Shaping an antibody Fv against a bacterial helix-turn-helix protein

The surface covered by this antibody consists mainly of a helix near the target's N terminus, the loop that follows it, and a neighboring patch from a helix near the C terminus. The target is a bacterial HTH cro/C1-type domain-containing protein, or possibly one domain of it. Every structure and outcome here is computed, and none is measured in an assay.

Target sequence: MNKNMRQLRLDRGHTQQSLAEKVGVAKPTIHLIEVGKYNPSLKVMKKICNELNATLEHLFGDESYIED

Starting Fv: VH: EVQLVESGGGLVQPGGSLRLSCAASGFTISSSNMHWVRQAPGKGLEWVAYINPYFGIIDYADSVKGRFTISADTSKNTAYLQMNSLRAEDTAVYYCARLVYTYRNDDDILILYWGQGTLVTVSS VL: DIQMTQSPSSLSASVGDRVTITCRASQDINNFLAWYQQKPGKAPKLLIYSASNLESGVPSRFSGSGSGTDFTLTISSLQPEDFATYYCQQLKKTPRTFGQGTKVEIK

HC and LC mark the antibody's heavy and light chains, numbered sequentially along each chain. Each step is compared with the incumbent, the best design so far.

Step 1 changes HC Asp106 to Glu in CDR-H3, where the aspartate forms a salt bridge with target Lys27. The ranking is about the same, and the starting design stays. The glutamate only grazes Lys27, which suggests that this bridge contributes little.

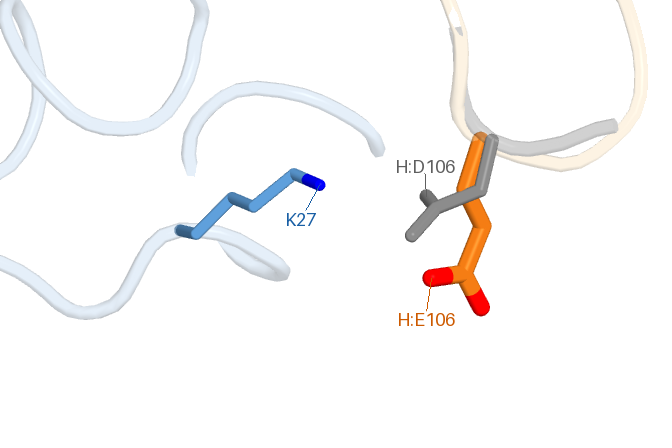
HC Asp106 to Glu beside target Lys27, with the old side chain gray, the new one orange and target residues blue. Only one of the repeated predictions is pictured each time, with dashes for its possible hydrogen bonds; the text follows the consensus of the predictions, so the two can differ.

Step 2 changes HC Ser31 to Asp in CDR-H1, at a position whose backbone hydrogen-bonds to target Gln7. Predicted affinity is essentially unchanged, and the mutation is dropped. The bond persists, as is reasonable for a contact made by the main chain.

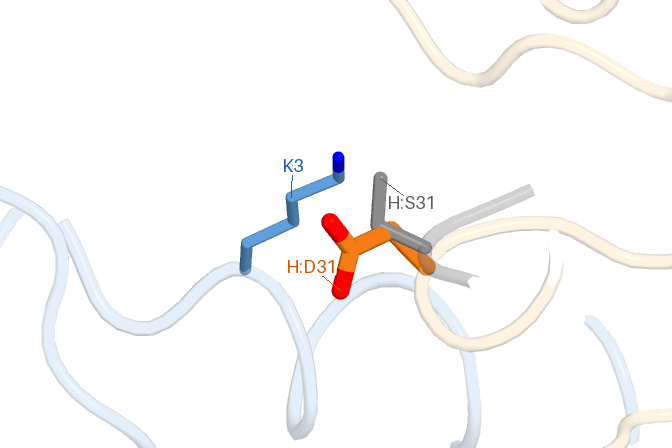
HC Ser31 to Asp, with target Lys3.

Step 3 combines HC Asn52 to Tyr, HC Tyr103 to Pro, HC Ile111 to Ser and LC Glu55 to Gln. HC Asn52 hydrogen-bonds to target Asp11, while HC Tyr103 rests against target Arg6, Gln16 and His31 and hydrogen-bonds to Gln16. The other two make no lasting contact. The variant ranks far worse and is discarded. It cannot be placed reliably on the target, so the blame cannot be assigned to any one mutation.

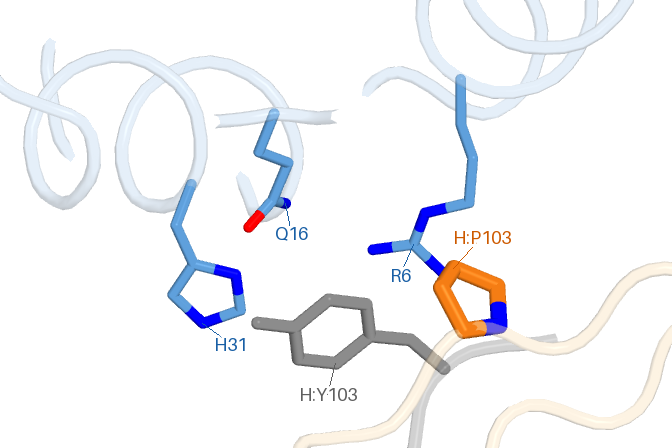
HC Tyr103 to Pro, laid onto the earlier pose, with target Arg6, Gln16 and His31.

Step 4 changes HC Asn33 to Ser in CDR-H1, where the asparagine hydrogen-bonds to target Asp11. This is computed to be favorable, and the variant becomes the incumbent. The serine has no consistent contact with the target, so the contacts do not explain the gain. Several antibody side chains surround Asp11, and a smaller neighbor may leave the others more room.

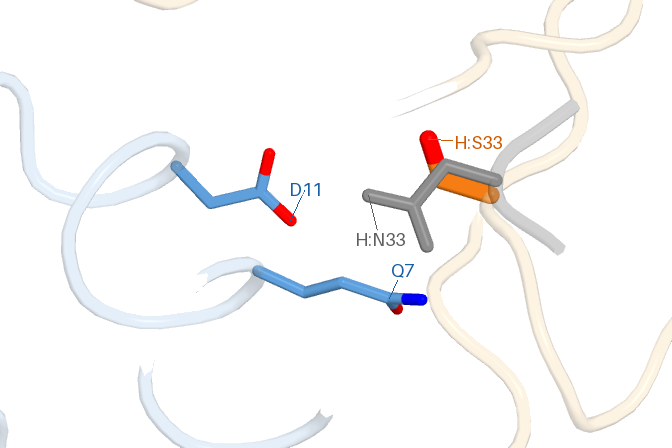
HC Asn33 to Ser, with target Gln7 and Asp11.

Step 5 changes HC Tyr103 to Pro alone, replacing the ring that lies against target Arg6, Gln16 and His31. Predicted affinity is lower, so the tyrosine stays. Proline just brushes target Met1 and Arg6, and the bridge from HC Asp106 to target Lys27 disappears. Proline lacks tyrosine's reach and hydroxyl, and its constrained backbone probably also disturbs the loop.

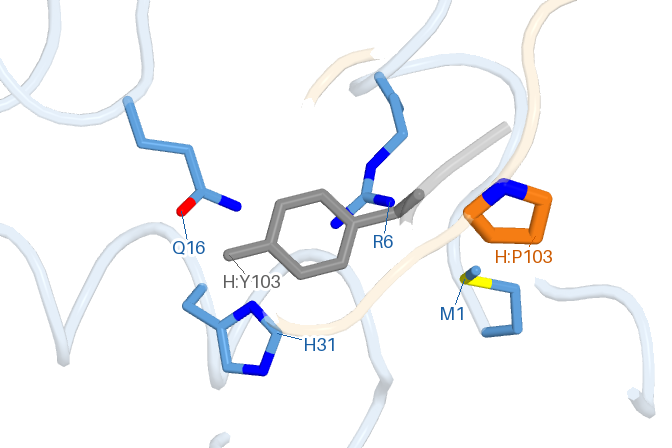
HC Tyr103 to Pro, with target Met1, Arg6, Gln16 and His31.

Step 6 changes HC Phe55 to His in CDR-H2. The phenyl ring nestles among target Asn4, Leu8, His58 and Leu59. The variant ranks worse and is set aside. Histidine keeps Asn4 and His58 but loses both leucines. HC Tyr54 also lets go of target His58, and the Lys27 bridge breaks. New contacts, including HC Ile57 against target Leu8, do not compensate. A smaller, polar ring seems a poor match for this hydrophobic patch.

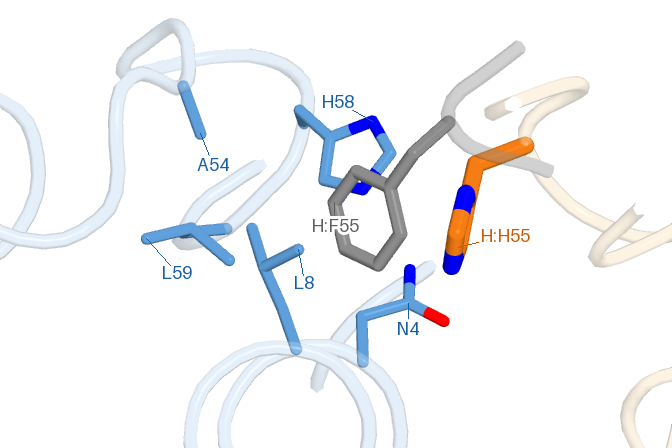
HC Phe55 to His, with target Asn4, Leu8, His58 and Leu59.

Step 7 changes HC Tyr54 to Arg. The tyrosine leans on target Asn4 and His58 and hydrogen-bonds to the His58 backbone. The mutation is computed to be unfavorable and is not kept. Arginine touches and hydrogen-bonds to Asn4, but the His58 contacts and the Lys27 bridge are gone. Losing hold of His58 is a plausible cause.

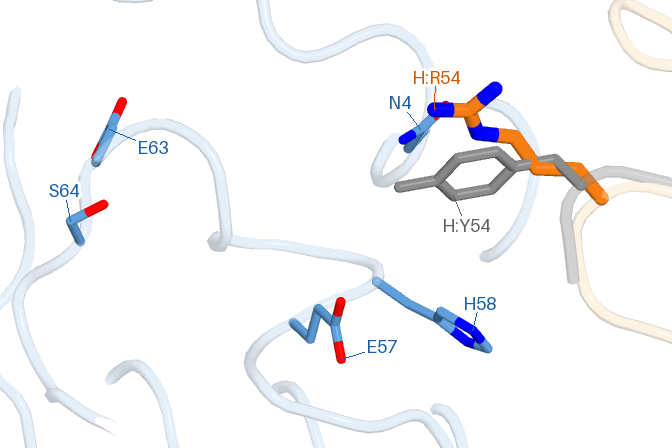
HC Tyr54 to Arg, with target Asn4, Glu57, His58, Glu63 and Ser64.

Step 8 changes HC Phe55 to Tyr, adding a hydroxyl to the ring that contacts target Asn4, Leu8, His58 and Leu59. Predicted affinity falls, and phenylalanine is retained. Tyrosine gains a hydrogen bond to the Asn4 backbone but, like histidine, loses both leucines. Again HC Tyr54 releases target His58 and the Lys27 bridge is lost. The shared pattern suggests that this patch prefers a wholly nonpolar ring.

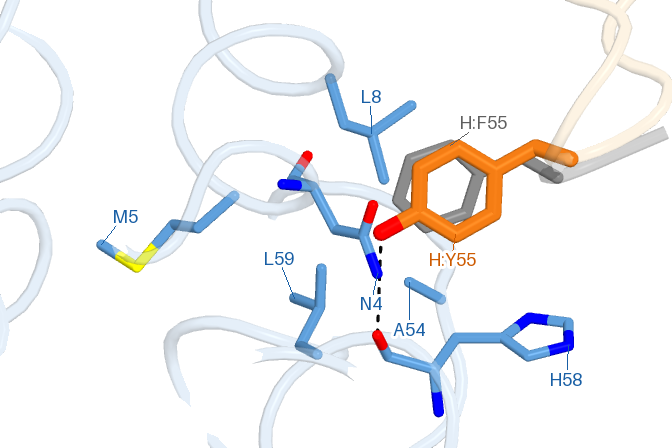
HC Phe55 to Tyr, with target Asn4, Leu8, His58 and Leu59.

Step 9 combines HC Tyr54 to Lys, HC Phe55 to Tyr, HC Thr102 to Tyr and LC Phe32 to Tyr. The first two positions cover the patch around target Asn4 and His58, HC Thr102 grazes target Arg6, and LC Phe32 sits against target Leu10. Predicted affinity is far lower, and the incumbent stands. No dependable binding arrangement emerges. HC Tyr55 is unfavorable alone and may contribute, but the other mutations cannot be judged separately.

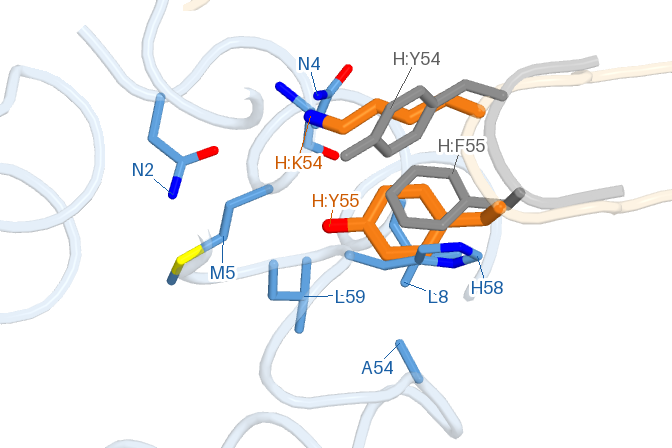
HC Phe55 to Tyr and HC Tyr54 to Lys, laid onto the earlier pose, with target residues including Asn4, Leu8, His58 and Leu59.

Step 10 combines HC Ser30 to Gly, HC Pro53 to Leu, HC Tyr54 to Val and HC Thr102 to Gly. HC Ser30 and Pro53 have no stable target contact, HC Tyr54 engages target Asn4 and His58, and HC Thr102 skims target Arg6. The combination ranks better, and all four mutations enter the incumbent. HC Val54 lies against target Gln7 and makes a backbone hydrogen bond with His58, preserving a link that arginine loses. HC Gly102 lightly touches target Arg6 and Leu10, while the other two positions still make no steady contact. LC Asn30 now reaches target Thr15, and LC Phe32 adds target Gly13 and His14. The loops may let the Fv settle more closely, though the credit belongs to the set.

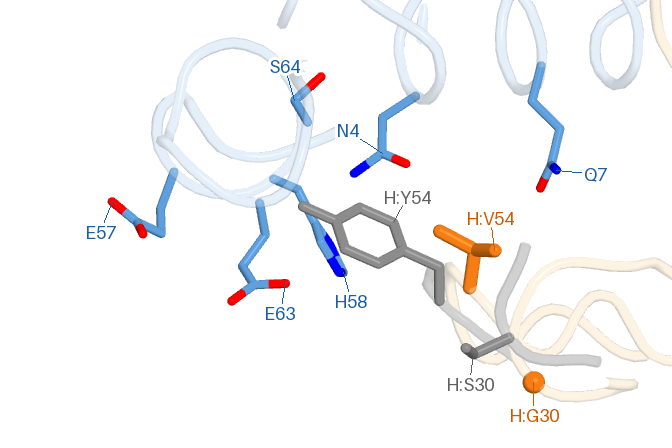
HC Tyr54 to Val and HC Ser30 to Gly, with target residues including Asn4, Gln7 and His58.

Step 11 changes HC Asp106 to Glu in this background, where the aspartate pairs with target Lys27. The effect is computed to be about neutral, and aspartate stays. Glutamate makes no persistent contact, again suggesting that the bridge is dispensable.

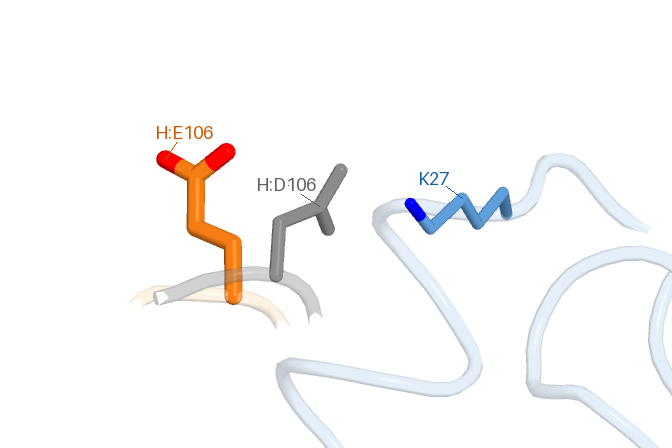
HC Asp106 to Glu, with target Lys27.

Step 12 changes HC Tyr50 to Phe in CDR-H2. In the incumbent, the tyrosine both touches target Asp11 and hydrogen-bonds to it. The variant ranks worse and is rejected. The ring stays against Asp11 but cannot make the bond. Although HC Asn52 gains a bond to Asp11, HC Val54 loses target Gln7, and LC Phe32 trades target Gly13 and His14 for Thr15. The hydroxyl probably both satisfies the carboxylate and helps position the Fv.

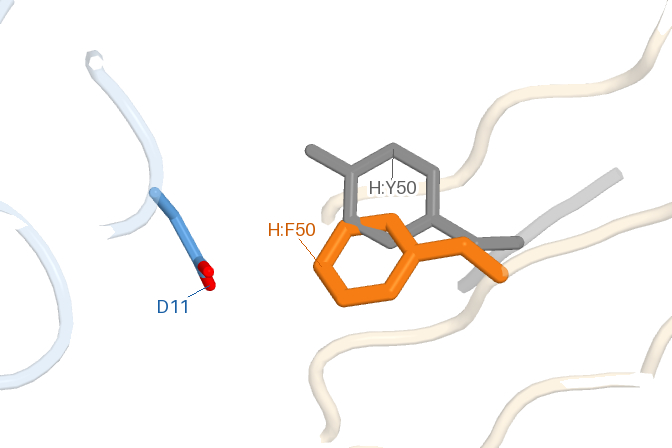
HC Tyr50 to Phe, with target Asp11.

Step 13 changes HC Tyr50 to Arg, replacing the same partner of target Asp11 with a positive side chain. This is computed to be strongly unfavorable, so tyrosine remains. The pose shifts, and arginine forms a salt bridge with target Asp62 instead. HC Ser31 loses its bond to target Gln7, and HC Phe55 loses target Leu59. Complementary charge appears to be no substitute for a hydrogen-bond donor of the proper shape.

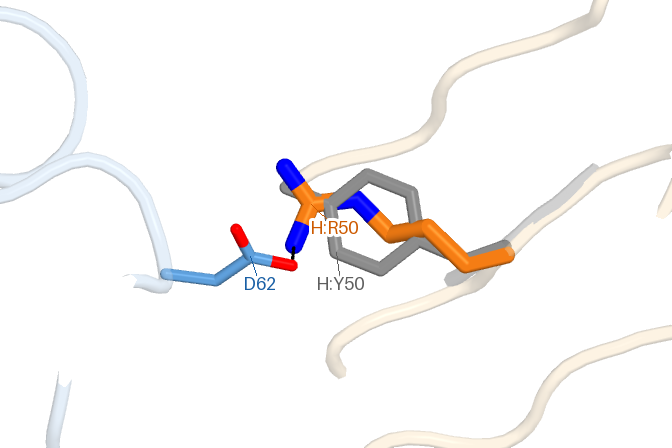
HC Tyr50 to Arg, with the old binder laid onto the new pose and target Asp62 drawn.

Step 14 changes HC Leu110 to Tyr in CDR-H3, where the leucine rests on target Leu10. Predicted affinity is higher, and this variant takes over as incumbent. The tyrosine itself has no steady contact with the target. Instead, HC Asp106 gains a salt bridge with target Arg6 and a backbone hydrogen bond with target Arg9. HC Tyr103 gives up its contact with Arg6 and its bond to target Gln16, and HC Ser31 loses its bond to target Gln7. The benefit is probably indirect, arising from a rearranged CDR-H3.

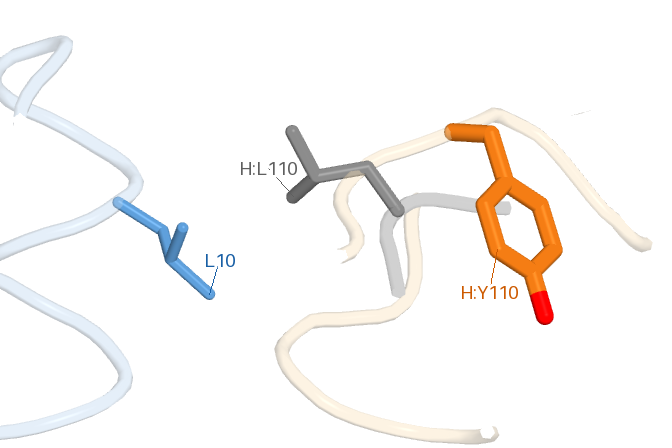
HC Leu110 to Tyr, with target Leu10.

Step 15 changes HC Asp106 to Glu, with the aspartate now engaging target Arg6, Arg9, Gln16 and His31. The two designs rank about equally, and the incumbent is kept. Glutamate preserves the backbone bond with Arg9 and still touches Gln16. It loses the hydrogen bonds to Gln16 and His31 and pairs with target Lys27 in place of Arg6. With two positive partners nearby, either acid seems to serve.

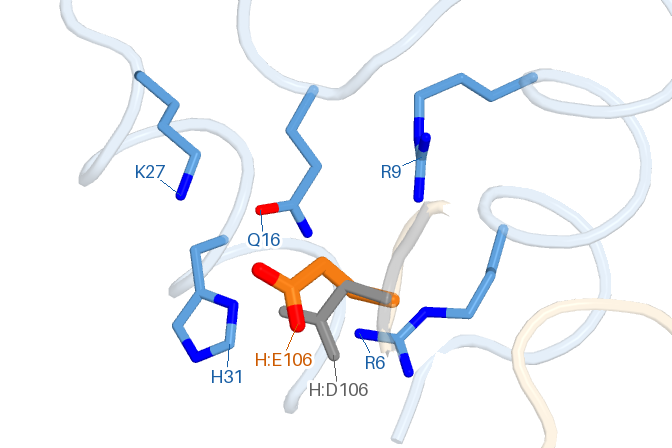
HC Asp106 to Glu, with target Arg6, Arg9, Gln16, Lys27 and His31.

The best design is the incumbent from step 14, which ranks far better than the start and has a confidently predicted interface. Its mutations, all in the HC, are Ser30 to Gly, Asn33 to Ser, Pro53 to Leu, Tyr54 to Val, Thr102 to Gly and Leu110 to Tyr.

Final Fv: VH: EVQLVESGGGLVQPGGSLRLSCAASGFTIGSSSMHWVRQAPGKGLEWVAYINLVFGIIDYADSVKGRFTISADTSKNTAYLQMNSLRAEDTAVYYCARLVYGYRNDDDIYILYWGQGTLVTVSS VL: DIQMTQSPSSLSASVGDRVTITCRASQDINNFLAWYQQKPGKAPKLLIYSASNLESGVPSRFSGSGSGTDFTLTISSLQPEDFATYYCQQLKKTPRTFGQGTKVEIK

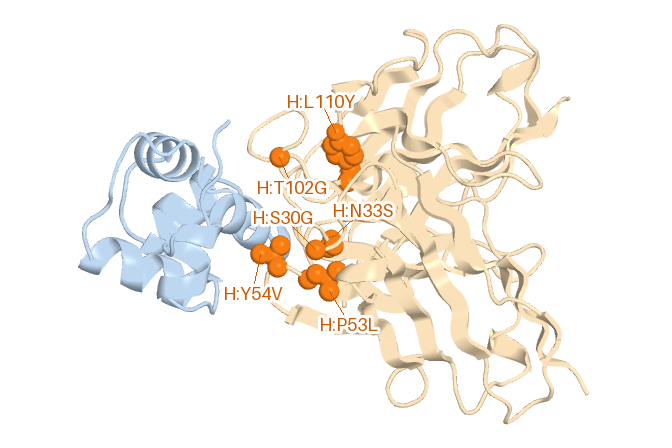
The final complex, with the target pale blue, the binder pale orange and side chains that differ from the start as orange spheres.

The predictions favor a binder that surrounds target Asp11 with well-placed donors: tyrosines at HC 50 and 101 and a salt bridge from LC Arg96. They favor a nonpolar ring, HC Phe55, against target Leu8 and Leu59. In the final model, HC Ile109 and LC Phe32 cover target Leu10, LC Lys92 bonds to the target Gly13 backbone, and acids at HC 106 and 107 meet target Arg6 and Arg9. Of these latter positions, only HC 106 is varied alone, and it accepts Asp or Glu.

Away from these anchors, the predictions favor serine at HC 33, tyrosine at HC 110 and the step 10 mutations as a group, probably for how they position other residues. They disfavor Phe or Arg at HC 50, Arg at HC 54, polar rings at HC 55 and Pro at HC 103, even where the variant gains a new hydrogen bond or salt bridge.